A tryptophan on a loop of the bacterial MIP18 family-like domain-containing protein is the landmark of the site targeted here. The site also takes in a second loop, where a glutamate lies between a methionine and an isoleucine, and a pair of helical leucines near the C-terminus.

Target sequence: MAKKLTKKDVIDALYNVIDMEIGLDIVNLGFVYGIDIDDDNNVKVVMTLTTPGCPLVAPLQEDVANRLKEIGANDVQVELVWDPPWNPSMMSEEARKRLLGE

Starting design, an 81-residue minibinder: GHHYRNAADDFVFSPRDLRRLARGANDYHEYYDSRGRLRRFYIVRVPRARDKRGRYVDALIFIRYPVADPDRWHYRVWVID

Structure prediction before any mutation:
């Protein structure tokens, strides 16, 4: 019997998803634009990358789906969007301090 | 904070250029990829980078330096304004 997932549950799992181009998780990178969870634990993640055409897209999307299924998600949809375009200011304050010296 | 504009289309860096930038970098981080291979990721600030139109801009460049695979250079560039 599956527990109803919360947005926090999903975000916590997404901290384990590493963008292999940068070597940091997609949450601290600011790649996650939105999370929708329905009553059946179907999860939609709206996210971006540093630029369109990244060759690492498919492995990253698969990692997102696998991580969410591990915590009890039923179906997982990962929707890539390019608006607004990502930029380094979208990183968490912690990531900006670590990587950019801000 | 800083304002960043995507500038990938304003620059052309050769692998030789990227190697020189990485050698001069004071800042990088290391991580293991999904196959367990050690990778380095360089963050390079170039205050007077010359773009392909001849303009001088304050650029932030992300460079993945391939420890074992030199044909896998990746970079991203923003202008800091």
């Amino acid at each position: 019997m599956a527990k109803k997932l919360t947005k926090k549950d999903v975000i916590d799992a997404l901290y384990n998803v590493i963008d292999m181009e940068i070597g940091l998780d997609i949450v601290n990178l600011g790649f996650v634009y939105g999370i929708d969870i329905d009553d059946d634990n179907n999860v939609k993640v709206v996210m971006t990358l540093t630029t369109p055409g990244c060759p690492l897209v498919a492995p990253l999307q698969e990692d997102v789906a696998n991580r969410l299924k591990e915590i009890g998600a039923n179906d997982v949809q990962v929707e890539l969007v390019w608006d607004p375009p990502w930029n380094p200011s979208m990183m968490s304050e912690e990531a900006r301090k670590r990587l950019l010296g801000e | 904070g800083h304002h960043y504009r995507n500038a990938a289309d304003d620059f052309v860096f050769s692998p030789r250029d990227l190697r020189r930038l990485a050698r001069g970098a004071n800042d990088y981080h290391e991580y293991y990829d999904s196959r367990g291979r050690l990778r380095r990721f360089y963050i390079v600030r170039v205050p007077r980078a010359r773009d392909k139109r001849g303009r001088y801009v304050d650029a932030l460049i992300f460079i993945r330096y391939p420890v074992a695979d030199p044909d896998r250079w990746h970079y991203r560039v923003w202008v800091i304004d």

The binder faces the tryptophan, Trp86, and the rest of the site mainly with β-strands. Each variant is built on the best design so far, the incumbent, and judged against it. All structures are computed, and every outcome comes from comparing predicted interfaces rather than from measurement.

## Variant 1: H2R

Should H2R be adopted, the target is predicted to be held more tightly. The binder's loop residue His2 rests against target Glu102, and arginine keeps that contact, while binder Arg64 gains a hydrogen bond to target Thr51. A dependable positive charge plausibly suits the glutamate, although no salt bridge to it appears in this model. H2R is carried forward.

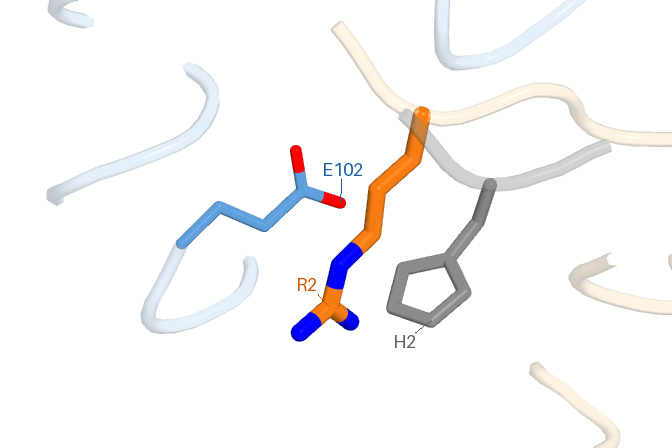
H2R beside target Glu102, with the old side chain in gray, the new one in orange and the target in blue. Throughout, dashed lines are the polar contacts of just the one model drawn; the text follows the consensus of the predictions, so the two can differ.

## Variant 2: F41W/R64N

Under F41W/R64N, the predicted affinity moves downward. On strand 3, Trp41 keeps target Ile22 but exchanges Glu21 for Leu99. On strand 5, Asn64 hydrogen-bonds to the Glu21 backbone, giving up arginine's salt bridge to that residue and its hydrogen bonds to target Thr50 and Thr51. The binder also shifts on the target, and neither substitution can be blamed alone.

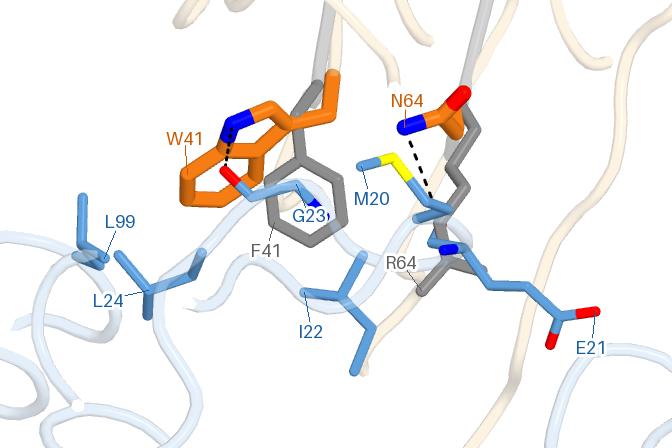
F41W/R64N near target Glu21, Ile22 and Leu99, with the old binder overlaid on the new pose.

## Variant 3: H29L

Due to H29L, the modelled interaction is severely undermined. His29, on binder strand 2, lies against target Ile22, and with leucine the binder can no longer be placed reliably. Leucine ought to suit an isoleucine neighbor, so histidine's flat shape or polar nitrogens probably matter more than hydrophobicity.

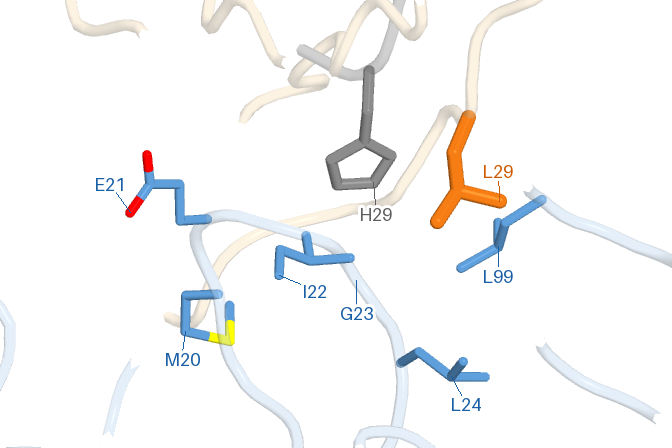
H29L with target Met20 through Leu24 and Leu99.

## Variant 4: F41N

Should F41N be adopted, the target is expected to be held about equally tightly. Binder Phe41 touches target Glu21 and Ile22, whereas the smaller, polar asparagine reaches only Glu21. The ring's contact with Ile22 seems dispensable in this background. The incumbent stays.

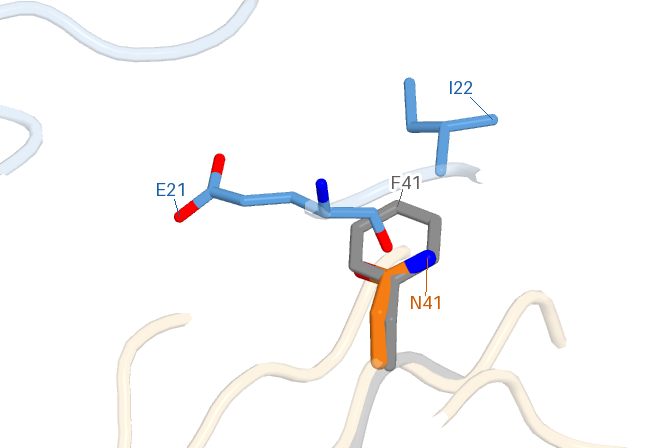
F41N beside target Glu21 and Ile22.

## Variant 5: H29V

Under H29V, the computed affinity drops steeply. No dependable complex emerges to show what replaces histidine's contact with target Ile22. Valine generally favors strands, so its failure alongside leucine suggests that an aliphatic group cannot stand in for the imidazole ring.

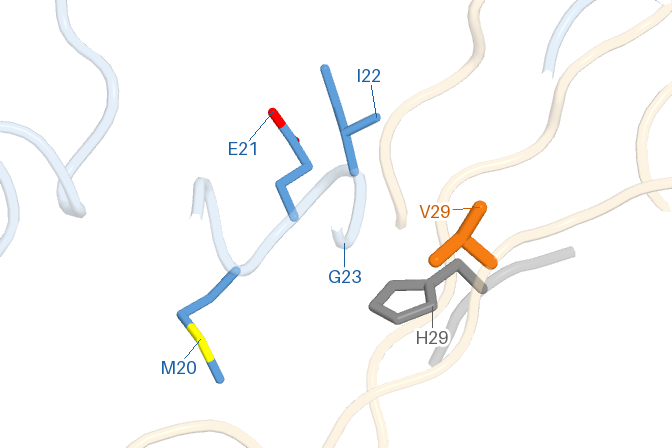
H29V overlaid on the earlier design's pose, near target Met20 through Gly23.

## Variant 6: Y31R/R76Y

Due to Y31R/R76Y, the predicted interaction is weakened. On strand 2, Arg31 stays against target Met20 and Glu21 and bonds to the Met20 backbone, but lacks tyrosine's hydrogen bond to Glu21 and contact with Leu56. On strand 6, Tyr76 touches target Thr51 as arginine did. Elsewhere, binder Arg2 gains a salt bridge to Glu102, and His29 leaves Ile22. Removing the charge at position 76, near an acidic loop, may be costly, but the pairing leaves this unresolved.

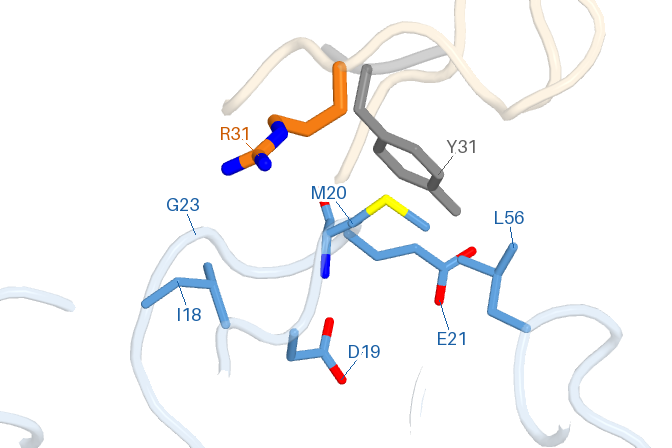
Y31R among target residues including Met20, Glu21 and Leu56.

## Variant 7: D33R/W78V

Should D33R/W78V be adopted, the target is predicted to be held far more weakly. In the incumbent, Asp33 on strand 2 only grazes target Leu56, while Trp78 on strand 6 lies against target Trp86 and Pro88. The variant's placement is uncertain. Loss of the broad indole surface is the likelier cause, though the charge reversal may contribute.

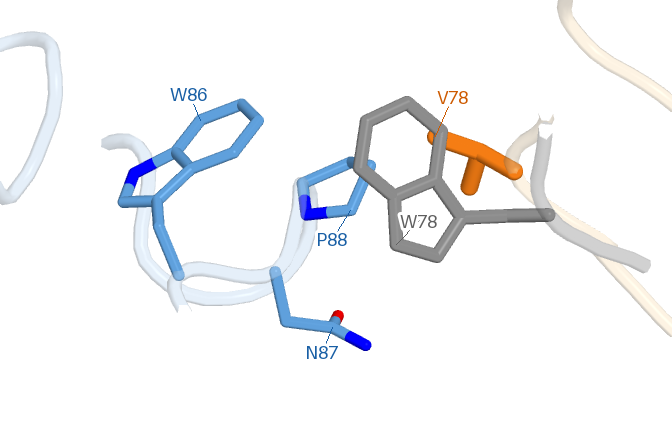
W78V overlaid on the earlier design's pose, beside target Trp86, Asn87 and Pro88.

## Variant 8: R64L

Under R64L, the modelled affinity hardly moves. Leucine still touches target Glu21 but forfeits the salt bridge and the hydrogen bonds to Thr50 and Thr51. The binder resettles: among other changes, its Tyr4 gains packing with target Asn87, and its His29 moves from Ile22 to Leu99. Either arginine's polar contacts add little or the rearrangement compensates. The incumbent keeps Arg64.

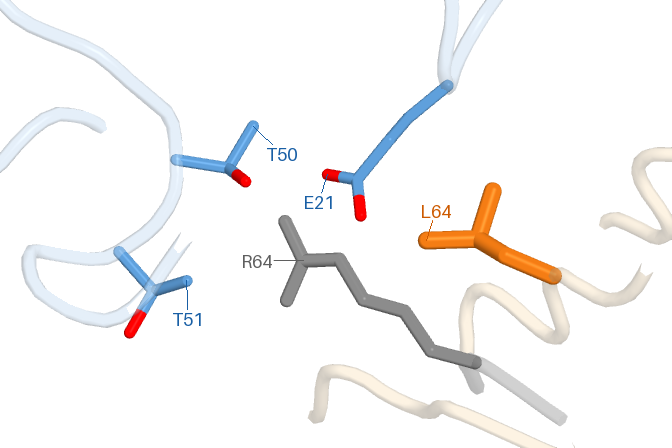
R64L with target Glu21, Thr50 and Thr51.

## Variant 9: F62V

Due to F62V, the computed interaction is badly undermined. Phe62, on binder strand 5, spans target Trp86 and Leu100, and the valine variant finds no convincing position on the target. Valine is also hydrophobic, but is probably too short to fill the space between these residues.

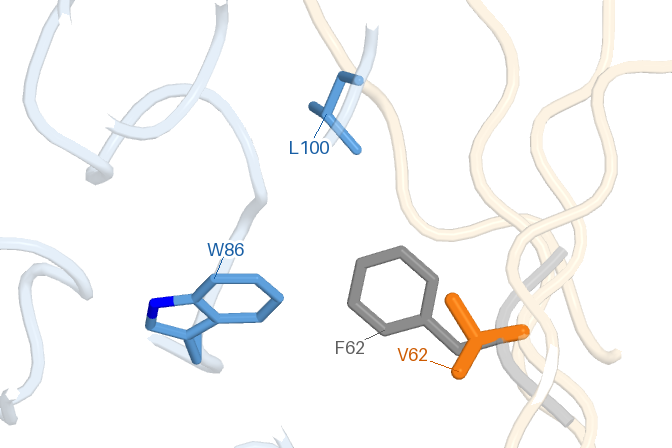
F62V overlaid on the earlier design's pose, with target Trp86 and Leu100.

## Variant 10: Y4K/R64K

Should Y4K/R64K be adopted, a much weaker hold on the target is expected. Tyr4, on strand 1, contacts target Pro88, Ser89 and Leu100, and hydrogen-bonds to Glu102 and, through its backbone, to Asn87. Arg64 engages Glu21, Thr50 and Thr51. The new complex is too uncertain to interpret. Since position 64 tolerates leucine, suspicion falls on the loss of tyrosine, although that change is not isolated.

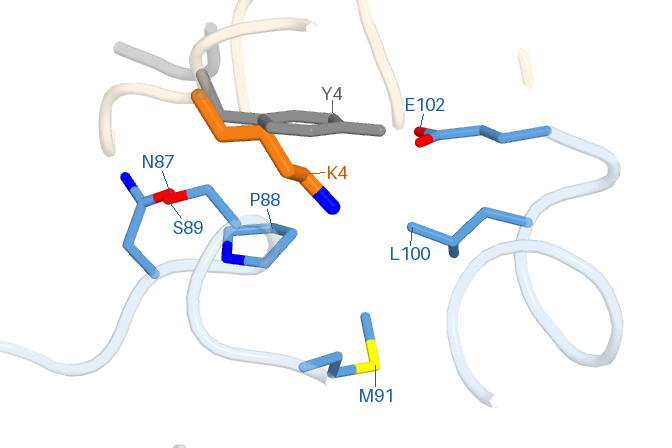
Y4K overlaid on the earlier design's pose, near target Asn87, Pro88, Ser89 and Glu102.

## Variant 11: I43S

Under I43S, the predicted affinity moves upward. Ile43, on strand 3, makes nonpolar contact with target Leu99 and Leu100, whereas serine hydrogen-bonds to the Leu99 backbone. Backbone groups near a helix end often lack partners, which may explain why a small hydroxyl suits this spot. Other contacts adjust too: binder Arg2 forms a salt bridge with Glu102 and Tyr31 bonds to the Met20 backbone, while packing around target Glu21 and Leu56 thins. The incumbent becomes H2R/I43S.

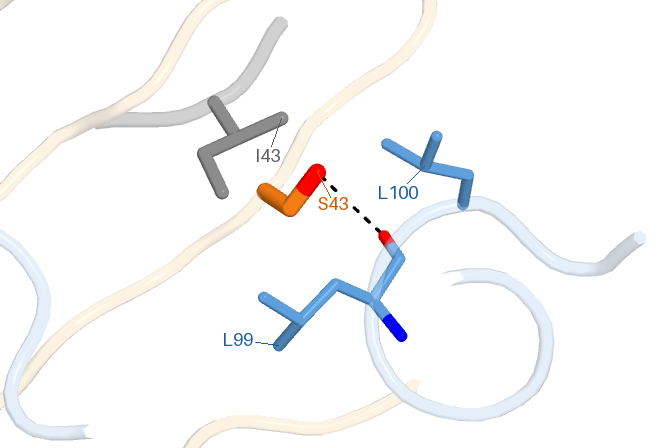
I43S beside target Leu99 and Leu100.

## Variant 12: Y4F

With Y4F, the modelled interaction is essentially undisturbed. Phenylalanine loses the hydrogen bond to target Glu102 but still covers Asn87, Pro88 and Ser89, suggesting that the ring matters more than its hydroxyl. Tyr4 is retained.

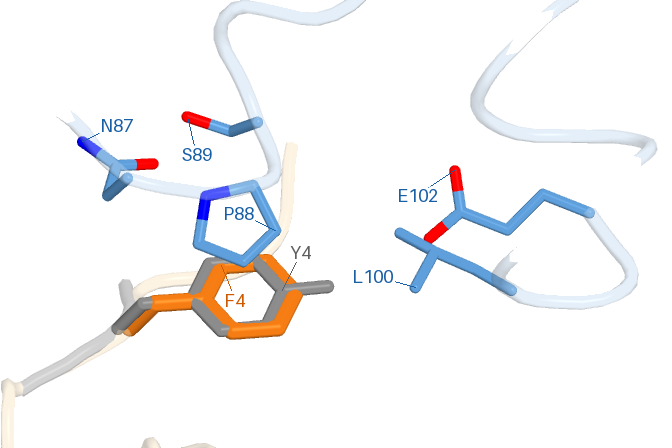
Y4F with target Asn87, Pro88, Ser89, Leu100 and Glu102.

## Variant 13: F41M/R76Y

Should F41M/R76Y be adopted, the target is predicted to be held far more loosely. In the current incumbent, Phe41 touches target Ile22 and Leu99, and Arg76 forms a salt bridge with target Glu21. The variant yields no trustworthy arrangement. Tyrosine cannot supply that bridge, and both variants containing R76Y fare poorly, which implicates it without clearing F41M.

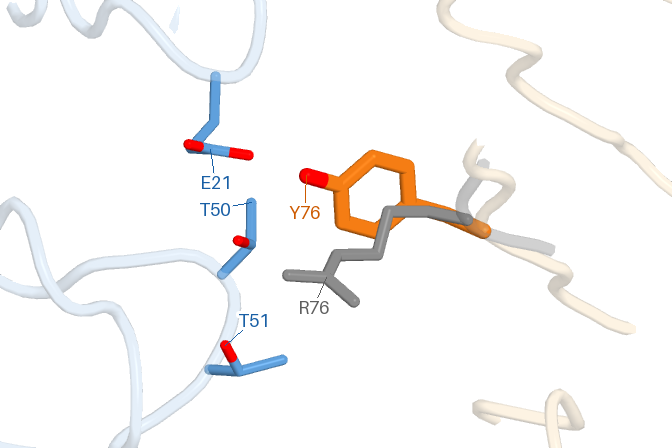
R76Y near target Glu21, Thr50 and Thr51.

## Variant 14: F41P

Under F41P, the computed affinity falls sharply. The ring that meets target Ile22 and Leu99 is gone, and the binding mode becomes uncertain. Because asparagine was tolerated earlier, the cause may lie in the backbone: proline lacks an amide hydrogen and can disrupt a β-strand.

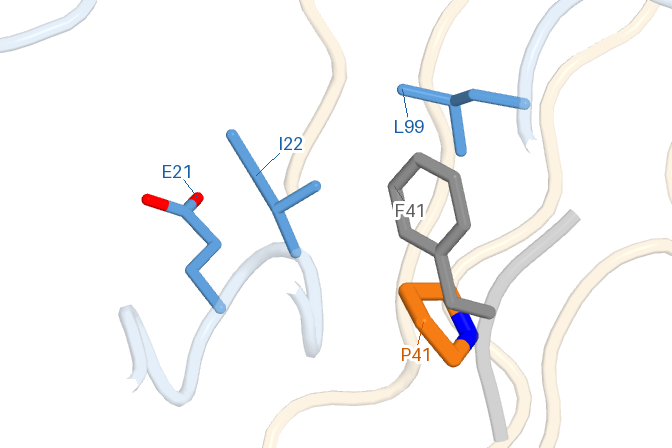
F41P with target Glu21, Ile22 and Leu99.

## Variant 15: Y31R/P66R

Due to Y31R/P66R, the predicted interaction is reinforced. Tyr31 bonds to the backbone of target Met20 and Glu21, whereas Arg31 bonds to that of Gly23, stays against Met20 and reaches Ile18. Binder His29 gains a hydrogen bond to the Gly23 backbone and Arg39 meets Met20, while Phe41 leaves Leu99.

Position 66, on strand 5, has no lasting target contact before or after, so any benefit there is presumably indirect, perhaps a more regular strand without proline. Y31R also appears in the unfavorable variant 6, with a different partner and background, so credit goes to the pair. Both substitutions join the incumbent.

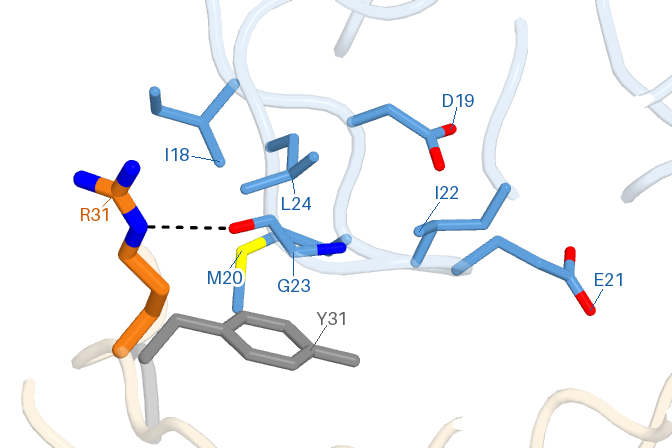
Y31R along target Ile18 through Leu24.

## Variant 16: F41Y

Should F41Y be adopted, the target is expected to be held more weakly. Tyrosine keeps phenylalanine's contacts with target Met20 through Gly23 and adds a hydrogen bond to the Met20 backbone, while binder Asp27 gains a salt bridge to target Arg98. However, binder Tyr4, Arg31 and Phe62 lose contact with Asn87, Met20 and Trp86, respectively. The lost packing may outweigh the new polar bonds, and Phe41 stays.

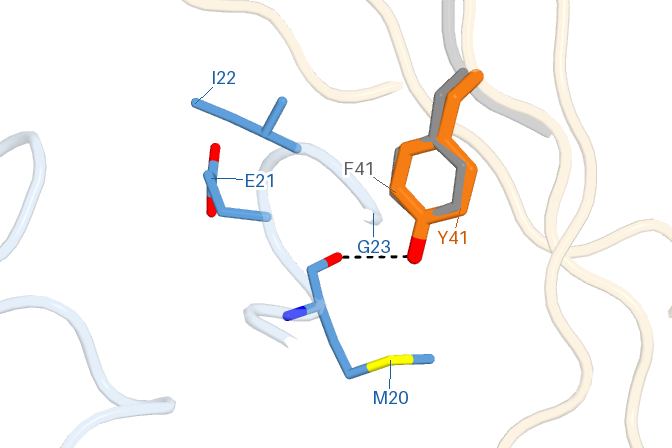
F41Y beside target Met20, Glu21, Ile22 and Gly23.

## What the target asks of a binder

The best design overall is H2R/Y31R/I43S/P66R. It is predicted to bind far better than the starting design, and its interface is modelled with confidence.

Final sequence: GRHYRNAADDFVFSPRDLRRLARGANDYHERYDSRGRLRRFYSVRVPRARDKRGRYVDALIFIRYRVADPDRWHYRVWVID

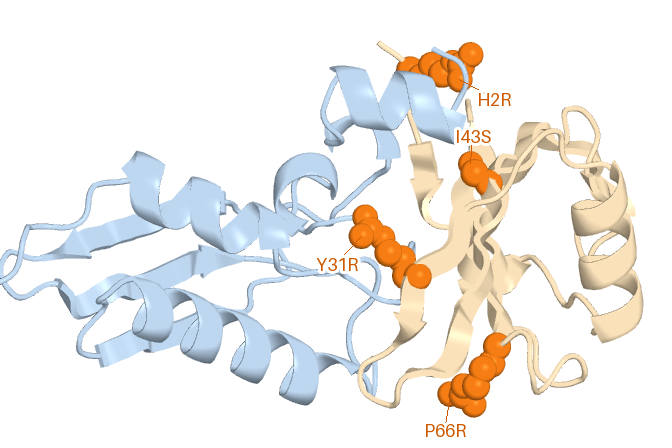
The final complex, with the target in pale blue, the binder in pale orange and side chains that differ from the start as orange spheres.

The predictions favor aromatic side chains at binder positions 4, 62 and 78, covering the target surface around Trp86 and Pro88. The evidence is most direct for Phe62, and position 4 accepts either tyrosine or phenylalanine.

Around this patch, they favor polar groups that reach the target's backbone: His29 at Ile22 and Gly23, Ser43 at Leu99, and Arg31, introduced together with Arg66, at Gly23. Arginine is preferred at position 2, opposite target Glu102, and probably at 76, opposite Glu21, whereas the charge at 64 appears optional.

The predictions argue against aliphatic replacements for His29, against shrinking the aromatic residues that face Trp86, and against proline or tyrosine at position 41. They also suggest weighing each new hydrogen bond against the packing lost elsewhere in the interface.